# Designing a minibinder for a TonB C-terminal domain protein

A phenylalanine flanked by glycines stands out in the binding site of this target, a TonB C-terminal domain-containing protein from Flavobacteriales. The site spans that residue's helix, neighboring loops and strand segments near the C-terminus.

Target sequence, possibly one domain of the protein: MKHLLIIFSILFSAAFSAQETPEKPAEPTSVGQLQEYGTLVKKMNLKDAVLSADVKPEYPGGFGAFGRKFAENMETVKLKNNEQLDTKLYFIVEKDGYIRNATATGTNKKHVEAAEAGIKRVFERWKPAQKNGKPVRYLYIVPLFSKKY

Starting binder, 64 residues: QEKLGFLLGTYGEDGKLEFLEPKDHPKYAAIVQKAKDAGASEEEIRKIEDEIFEIMMKEALAAQ

In silico complex, binder last:
Amino acid sequence: MKHLLIIFSILFSAAFSAQETPEKPAEPTSVGQLQEYGTLVKKMNLKDAVLSADVKPEYPGGFGAFGRKFAENMETVKLKNNEQLDTKLYFIVEKDGYIRNATATGTNKKHVEAAEAGIKRVFERWKPAQKNGKPVRYLYIVPLFSKKY
Amino acid sequence: QEKLGFLLGTYGEDGKLEFLEPKDHPKYAAIVQKAKDAGASEEEIRKIEDEIFEIMMKEALAAQ
């Protein structure tokens, strides 16, 4: 029956599309596996910090509230000639919920400086990340890329 | 045409940084709205948005 072959092809295509992902360990699962680890370890204390936890850190009002507060703290930086920002912000929510270790990287130095200054003015205490019921140091990597539309 | 997601960026003429939130994201706003339409509480919406932020950050980092 040709109908069974057609139905099988449709189901196979759907299954194939859903099977696209699990190829390799392209994503780091620990801080030491970060491509930029060698640079970061010179700029901040990464000891025992994790990229994944059972309970993630929680800013009062949610991550959106953090983002709005951070953006308020940043100095405005004007782009030149369709410049694309590649700035990454790295910060650790400590076991007591405060941020004491942060740096930024990127090609636009004014934007990097603005990001580093901005994160230092986020004073609100987070609920810290937990692993096995105990607080842990959690590393956030926040891309501050700009795309127009 | 779908725009790339970003958390923070410089937009247009004024150069002011805006934090792109899930409710305003061209790809994820519909998910937030569907949860609201289904009667999700403000706290449930916040948790959904926090999960979407993680996805947005991973997507932005992977695109580099």

All structures and outcomes here are computed, and no binding has been measured. Each trial alters the running best, initially the starting binder, and every substitution is in the binder.

## Trial 1: Leu4→Ser

What does Leu4→Ser do in the binder's opening loop?

Prediction: The ranking is about the same. Leucine only grazes target Lys147 and serine has no lasting contact, so little seems to be at stake. Leucine stays.

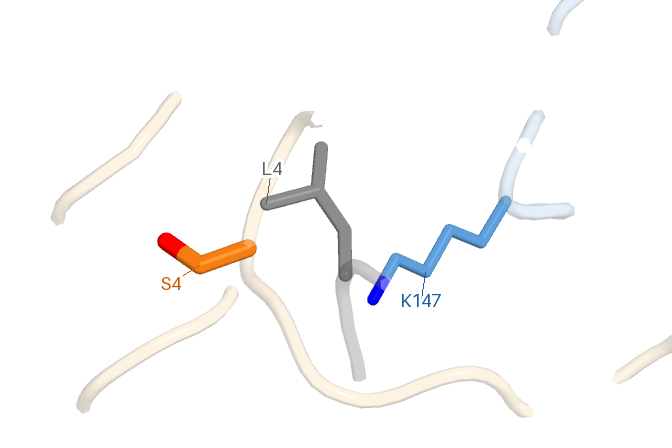
Leu4→Ser, with the old side chain in gray, the new one in orange and target Lys147 in blue. In every panel, a dashed line is a polar contact in that particular model; the description keeps to bonds found in a majority of the models.

## Trial 2: Asp50→Asn

What follows when Asp50→Asn removes a charge from helix 2?

Prediction: The variant scores level with the running best and is not kept. Although the binder shifts, asparagine preserves the hydrogen bond to the backbone of target Phe63, suggesting that the charge is dispensable.

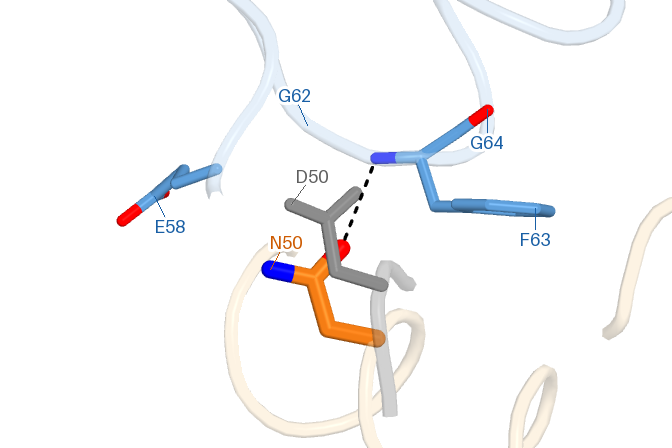
Asp50→Asn beside target Glu58, Gly62, Phe63 and Gly64.

## Trial 3: Phe6→Asp and Phe53→Gly

How do Phe6→Asp in the opening loop and Phe53→Gly in helix 2 fare together?

Prediction: The calculation strongly disfavors them. Binder Phe6 rests against target Lys147, and binder Phe53 against target Phe63 and Gly64. Neither replacement holds a contact, and the binder moves. Either lost ring could be responsible.

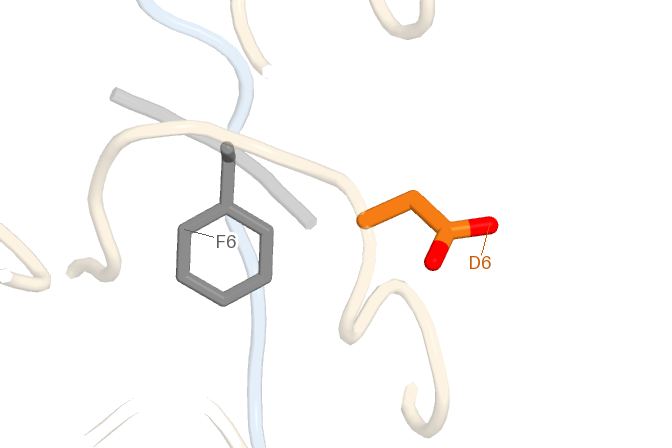
Phe6→Asp, with the old binder overlaid on the new pose.

## Trial 4: Phe53→Leu

What is the effect of Phe53→Leu alone?

Prediction: It is expected to hurt. Leucine still meets target Phe63 but loses target Gly64. Glycine leaves the helix backbone exposed, and a broad, flat ring probably covers it better.

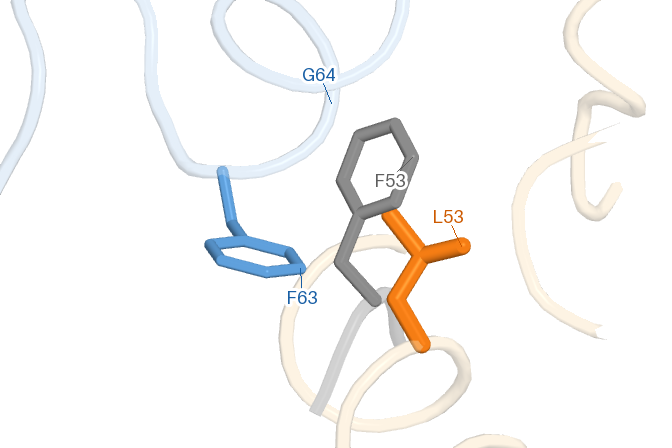
Phe53→Leu facing target Phe63 and Gly64.

## Trial 5: Tyr11→Trp and Asp50→Thr

What comes of pairing Tyr11→Trp in strand 1 with Asp50→Thr?

Prediction: The pair ranks worse. Tryptophan trades a faint touch on target Lys147 for packing against target Leu79, while threonine loses the hydrogen bond to target Phe63. That loss is a plausible cause, though it is not isolated.

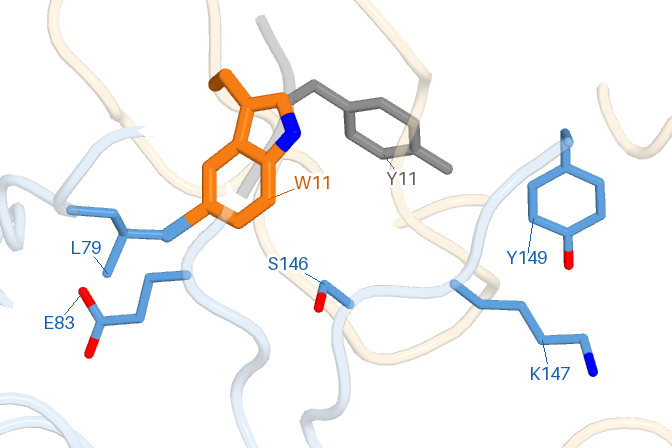
Tyr11→Trp near target Leu79, Glu83, Ser146, Lys147 and Tyr149.

## Trial 6: Asp50→Gln

How does the longer side chain of Asp50→Gln compare?

Prediction: It scores below the running best. The binder shifts, and glutamine skims target Lys56, Pro57 and Tyr140 without bonding to the backbone of target Phe63. Since asparagine is tolerated, reach appears to matter more than charge.

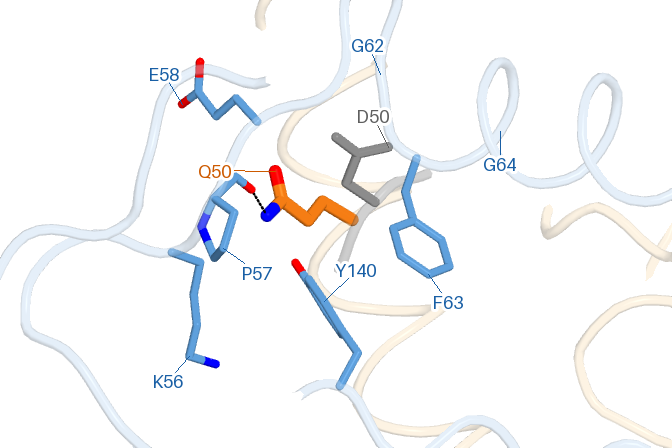
Asp50→Gln among target Lys56, Pro57, Phe63 and Tyr140.

## Trial 7: Tyr11→Asn and Phe19→Leu

What happens with Tyr11→Asn in strand 1 and Phe19→Leu in strand 2?

Prediction: The design is predicted to bind more tightly and becomes the running best. Asparagine lies against target Leu79, whereas tyrosine only brushes target Lys147. Leucine keeps the ring's contact with target Gly67 and adds target Gly64. Smaller side chains may let the strands sit closer, but this trial cannot divide the credit.

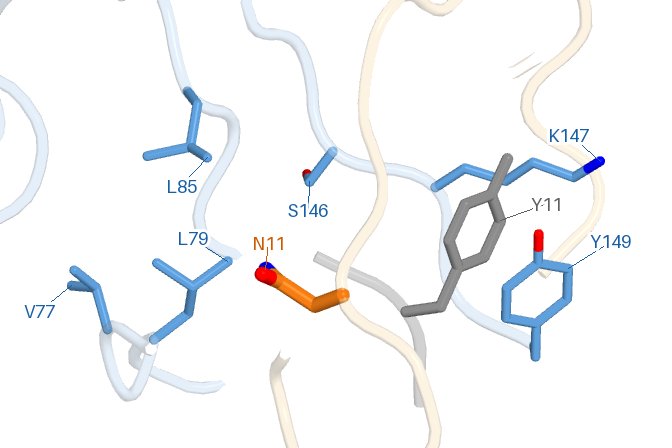
Tyr11→Asn with target Val77, Leu79, Leu85, Lys147 and Tyr149.

## Trial 8: Met57→Leu

Where does Met57→Leu, in helix 2, rank?

Prediction: It ranks better and is carried forward. Methionine touches target Phe63, Val142 and Pro143, while leucine sits against target Tyr140 and Val142. As the binder resettles, its Leu7 reaches target Phe63, its Leu8 meets target Phe70, and its Thr10 forms a backbone hydrogen bond with target Phe145. The gain may come largely from this strand pairing and packing.

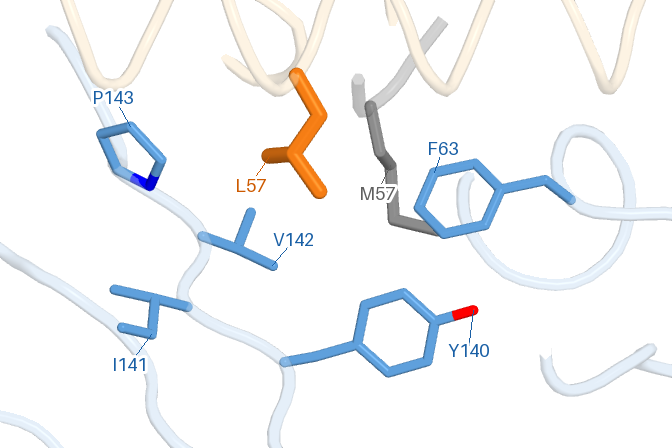
Met57→Leu beside target Phe63 and Tyr140 through Pro143.

## Trial 9: Thr10→Trp and Glu44→Leu

What do Thr10→Trp in strand 1 and Glu44→Leu in helix 2 do?

Prediction: Weaker binding is predicted. Threonine nestles against target Leu79 and Leu85, hydrogen-bonds to target His111, and pairs its backbone with target Phe145 and Lys147. In the displaced binder, tryptophan merely grazes that lysine. Binder position 44 loses only a faint contact with target Met1, so tryptophan is the likelier cause.

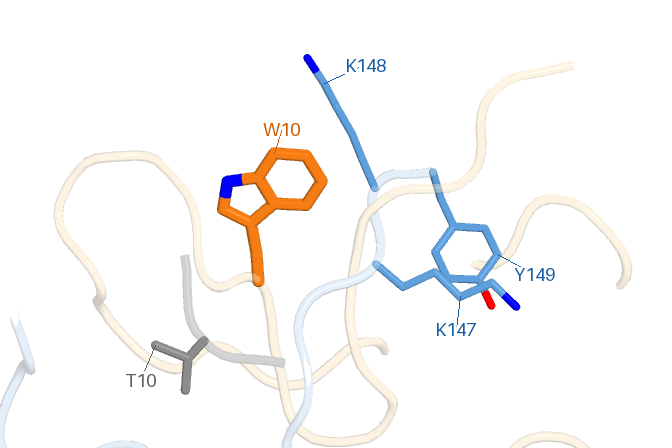
Thr10→Trp near target Lys147, Lys148 and Tyr149, with the old binder overlaid on the new pose.

## Trial 10: Leu8→Pro

How does strand 1 respond to Leu8→Pro?

Prediction: The substitution is disfavored by the calculation. Leucine contacts target Phe70 and Leu144 and bonds to the backbone of target Phe145, which proline only brushes. Proline lacks a backbone NH, probably making it a poor partner for the target's strand.

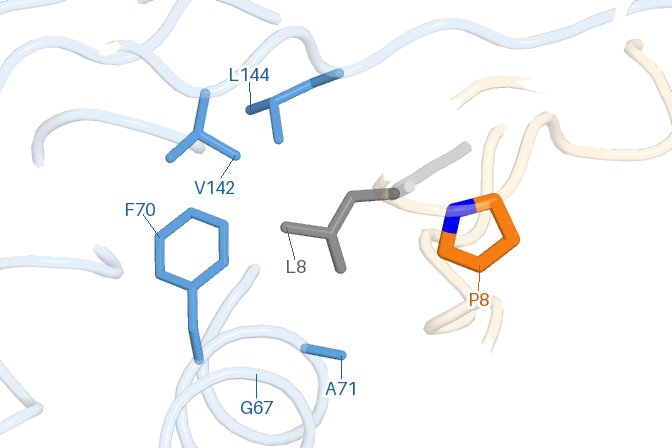
Leu8→Pro with target Gly67, Phe70, Ala71, Val142 and Leu144.

## Trial 11: Asn11→Tyr

What if Asn11→Tyr restores the starting residue?

Prediction: The design ranks far worse. Asparagine now only skims target Lys147 and Tyr149, whereas tyrosine meets target Leu79 and hydrogen-bonds to target His111. However, binder Thr10 loses its bonds to target His111 and Phe145. The ring seems to gain contacts at its neighbor's expense.

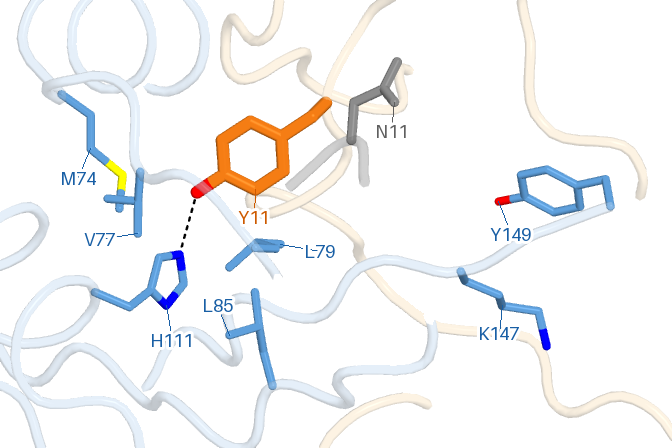
Asn11→Tyr among target Leu79, His111, Lys147 and Tyr149.

## Trial 12: Leu57→Ile

How does a swap of isomers, Leu57→Ile, turn out?

Prediction: Isoleucine scores below leucine. Its contacts move from target Tyr140 and Val142 to target Phe63 and Pro143, both also partners of the original methionine. Side-chain shape, beyond hydrophobicity alone, apparently sets how helix 2 sits.

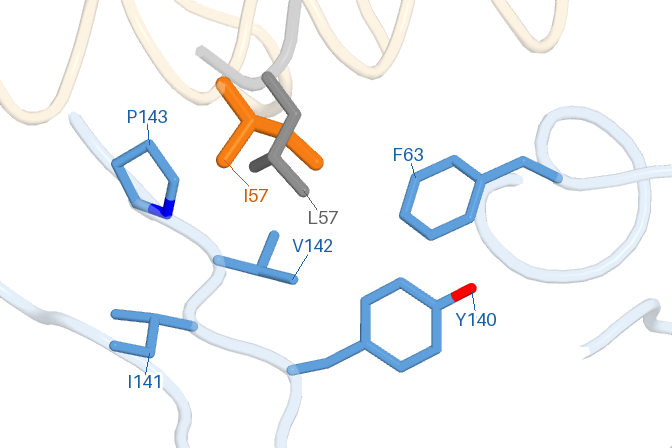
Leu57→Ile beside target Phe63 and Tyr140 through Pro143.

## Trial 13: Thr10→Phe and Glu13→Lys

What results from Thr10→Phe with Glu13→Lys in the loop between the strands?

Prediction: Much weaker binding is expected. Phenylalanine touches target Leu79 and Ser146 but makes none of threonine's hydrogen bonds, and lysine gives up glutamate's contact with target Tyr149. Binder Gly15 also loses its backbone bond to target Val77. Both substitutions may contribute.

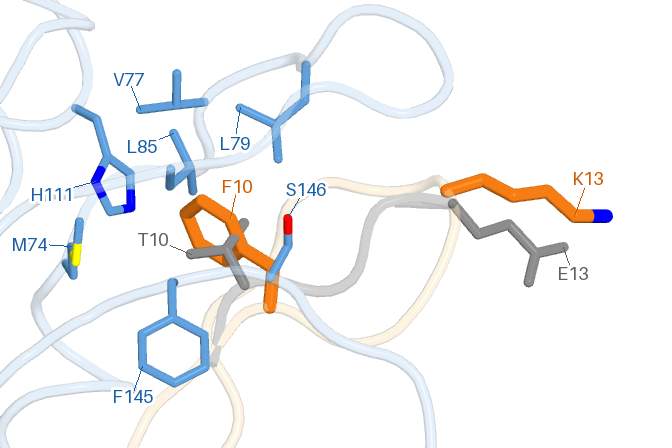
Thr10→Phe and Glu13→Lys, with target Val77, Leu79, His111, Phe145 and Ser146.

## Trial 14: Leu19→Phe

What happens when Leu19→Phe returns the ring to strand 2?

Prediction: It scores far below the running best. Leucine covers target Gly64 and Gly67, while the ring meets target Phe63 and Gly67. Binder Leu7 loses target Phe63, and binder Thr10 loses its bond to target His111, suggesting that the added bulk unseats strand 1.

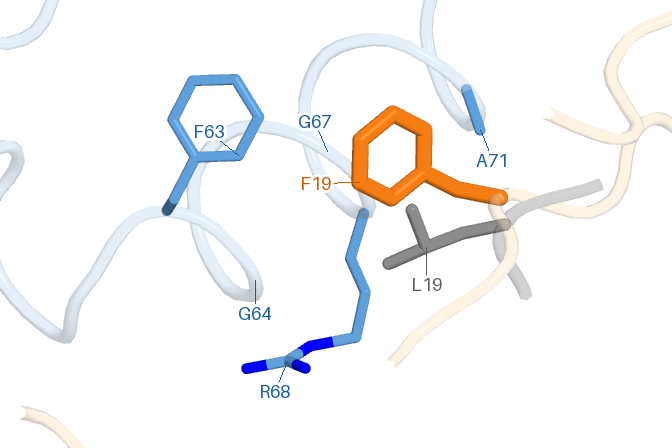
Leu19→Phe against target Phe63, Gly64, Gly67, Arg68 and Ala71.

## Trial 15: Leu61→Gly

What does Leu61→Gly do near the end of helix 2?

Prediction: It is expected to hurt greatly. Leucine lies across target Ile141 and Pro143, while glycine hardly reaches target Lys88 and Pro143. Backbone bonds to target Phe145 and Val77 also disappear, so this hydrophobic contact may steady the whole binder.

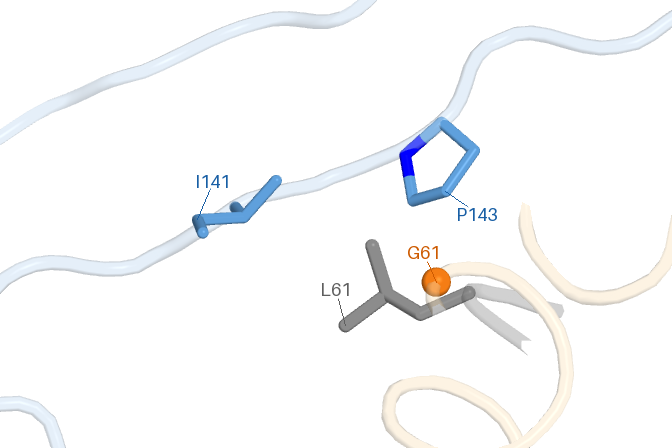
Leu61→Gly opposite target Ile141 and Pro143.

## Trial 16: Thr10→Leu

How does Thr10→Leu fare as a single substitution?

Prediction: The calculation strongly disfavors it. The binder moves, and threonine's packing and hydrogen bonds give way to a glancing contact with target Tyr149. As with tryptophan and phenylalanine, a larger side chain without the hydroxyl seems ill-suited to the space by target His111.

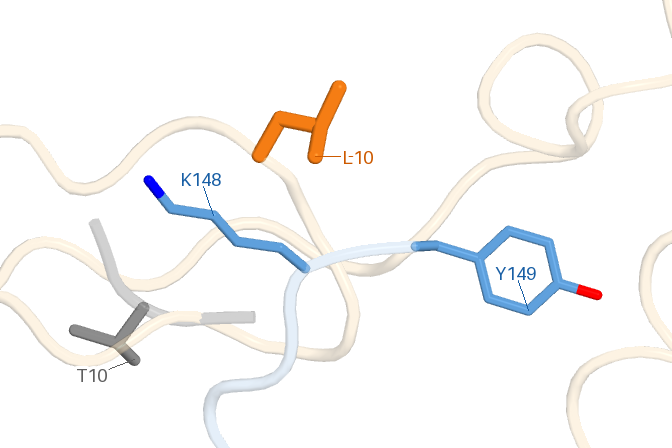
Thr10→Leu near target Lys148 and Tyr149, with the old binder overlaid on the new pose.

## Trial 17: Gly12→Leu

What follows when Gly12→Leu adds a side chain to the loop between the strands?

Prediction: The variant scores above the running best and replaces it. Leucine keeps glycine's backbone hydrogen bond with target Lys147 and adds packing against target Leu79, Asn82, Ser146, Lys147 and Lys148. It probably fills vacant space without disturbing the pairing.

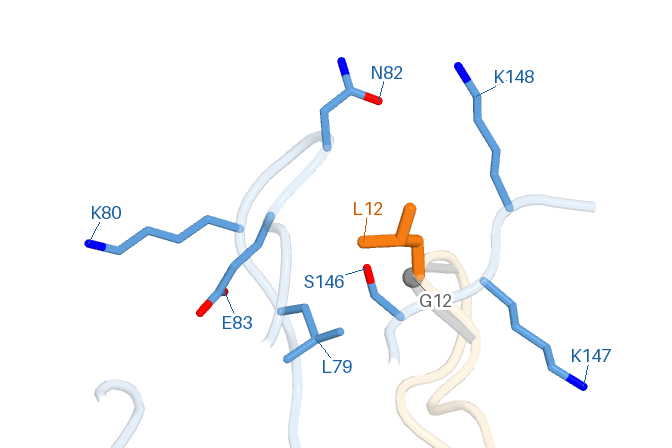
Gly12→Leu among target Leu79, Asn82, Ser146, Lys147 and Lys148.

## Trial 18: Leu8→Pro and Leu61→Met

Where do Leu8→Pro and Leu61→Met rank together?

Prediction: They rank far worse. Methionine retains leucine's contacts with target Ile141 and Pro143. Proline keeps target Leu144 but loses target Phe70 and the backbone bond to target Phe145. Proline is disfavored alone in trial 10 and is the likelier cause, though methionine may add to it.

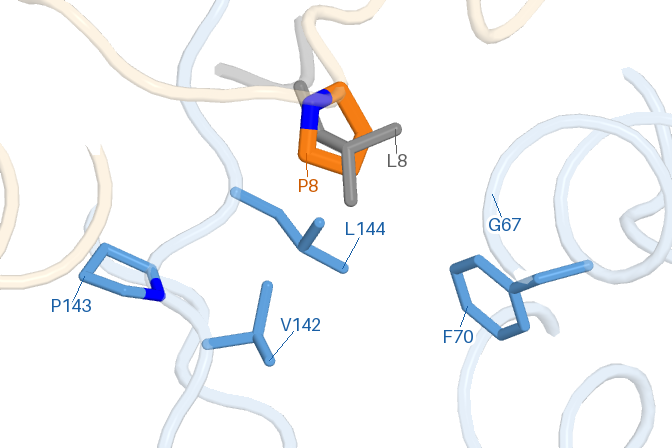
Leu8→Pro with target Gly67, Phe70 and Val142 through Leu144.

## Trial 19: Glu2→Phe

What is the effect of Glu2→Phe in the opening loop?

Prediction: The ranking is essentially unchanged, and glutamate stays. Neither residue makes a lasting contact with the target, so the ring presumably has nothing to add.

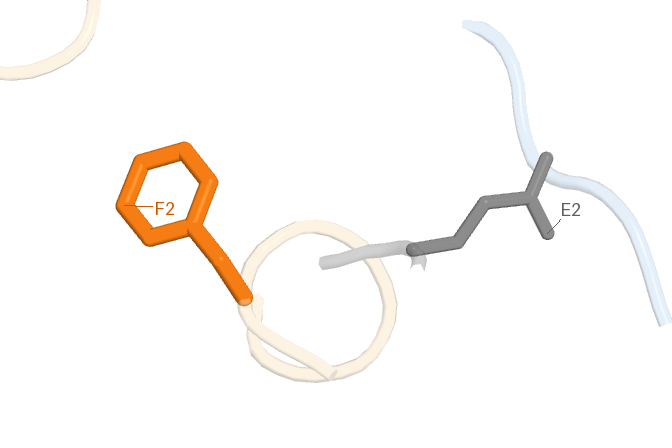
Glu2→Phe, with the old binder overlaid on the new pose.

## The final design

The overall best comes from trial 17 and carries Tyr11→Asn, Gly12→Leu, Phe19→Leu and Met57→Leu. It ranks far better than the start, and its interface is predicted with confidence.

Final sequence: QEKLGFLLGTNLEDGKLELLEPKDHPKYAAIVQKAKDAGASEEEIRKIEDEIFEIMLKEALAAQ

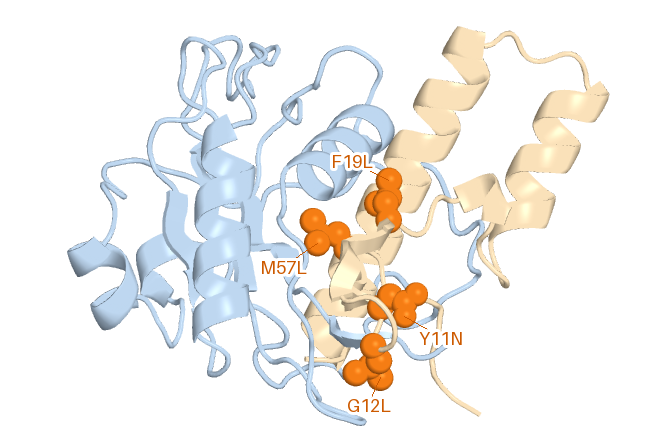
The final complex, with the target in pale blue, the binder in pale orange and side chains that differ from the start as orange spheres.

## What this target wants from a binder

The predictions favor a binder strand that pairs with the backbone of target Phe145 and Lys147. Binder Leu8 adds hydrophobic packing against target Phe70 and Leu144, while the small, polar binder Thr10 bonds to target His111. Just beyond the strand, leucine at binder position 12 packs between target Leu79 and the target's C-terminal tail. At binder positions 11 and 19, asparagine and leucine respectively are favored over the starting aromatic rings.

Along binder helix 2, the calculation prefers a short hydrogen-bond acceptor, aspartate or asparagine, at position 50, and phenylalanine at 53 to cover target Phe63 and Gly64. It favors leucines at binder positions 57 and 61, against target Ile141 through Pro143. Salt bridges from binder Glu21 to target Arg68 and binder Glu54 to target Lys56 appear in both the starting and final models, but no trial tests them.

In the binder, the predictions argue against proline at 8, bulk at 10, threonine or glutamine at 50, isoleucine at 57, and trimming the side chains at 53 or 61. The substitutions tried at 2 and 4 make little difference. Overall, new contacts tend to be favored when they leave the existing hydrogen bonds intact.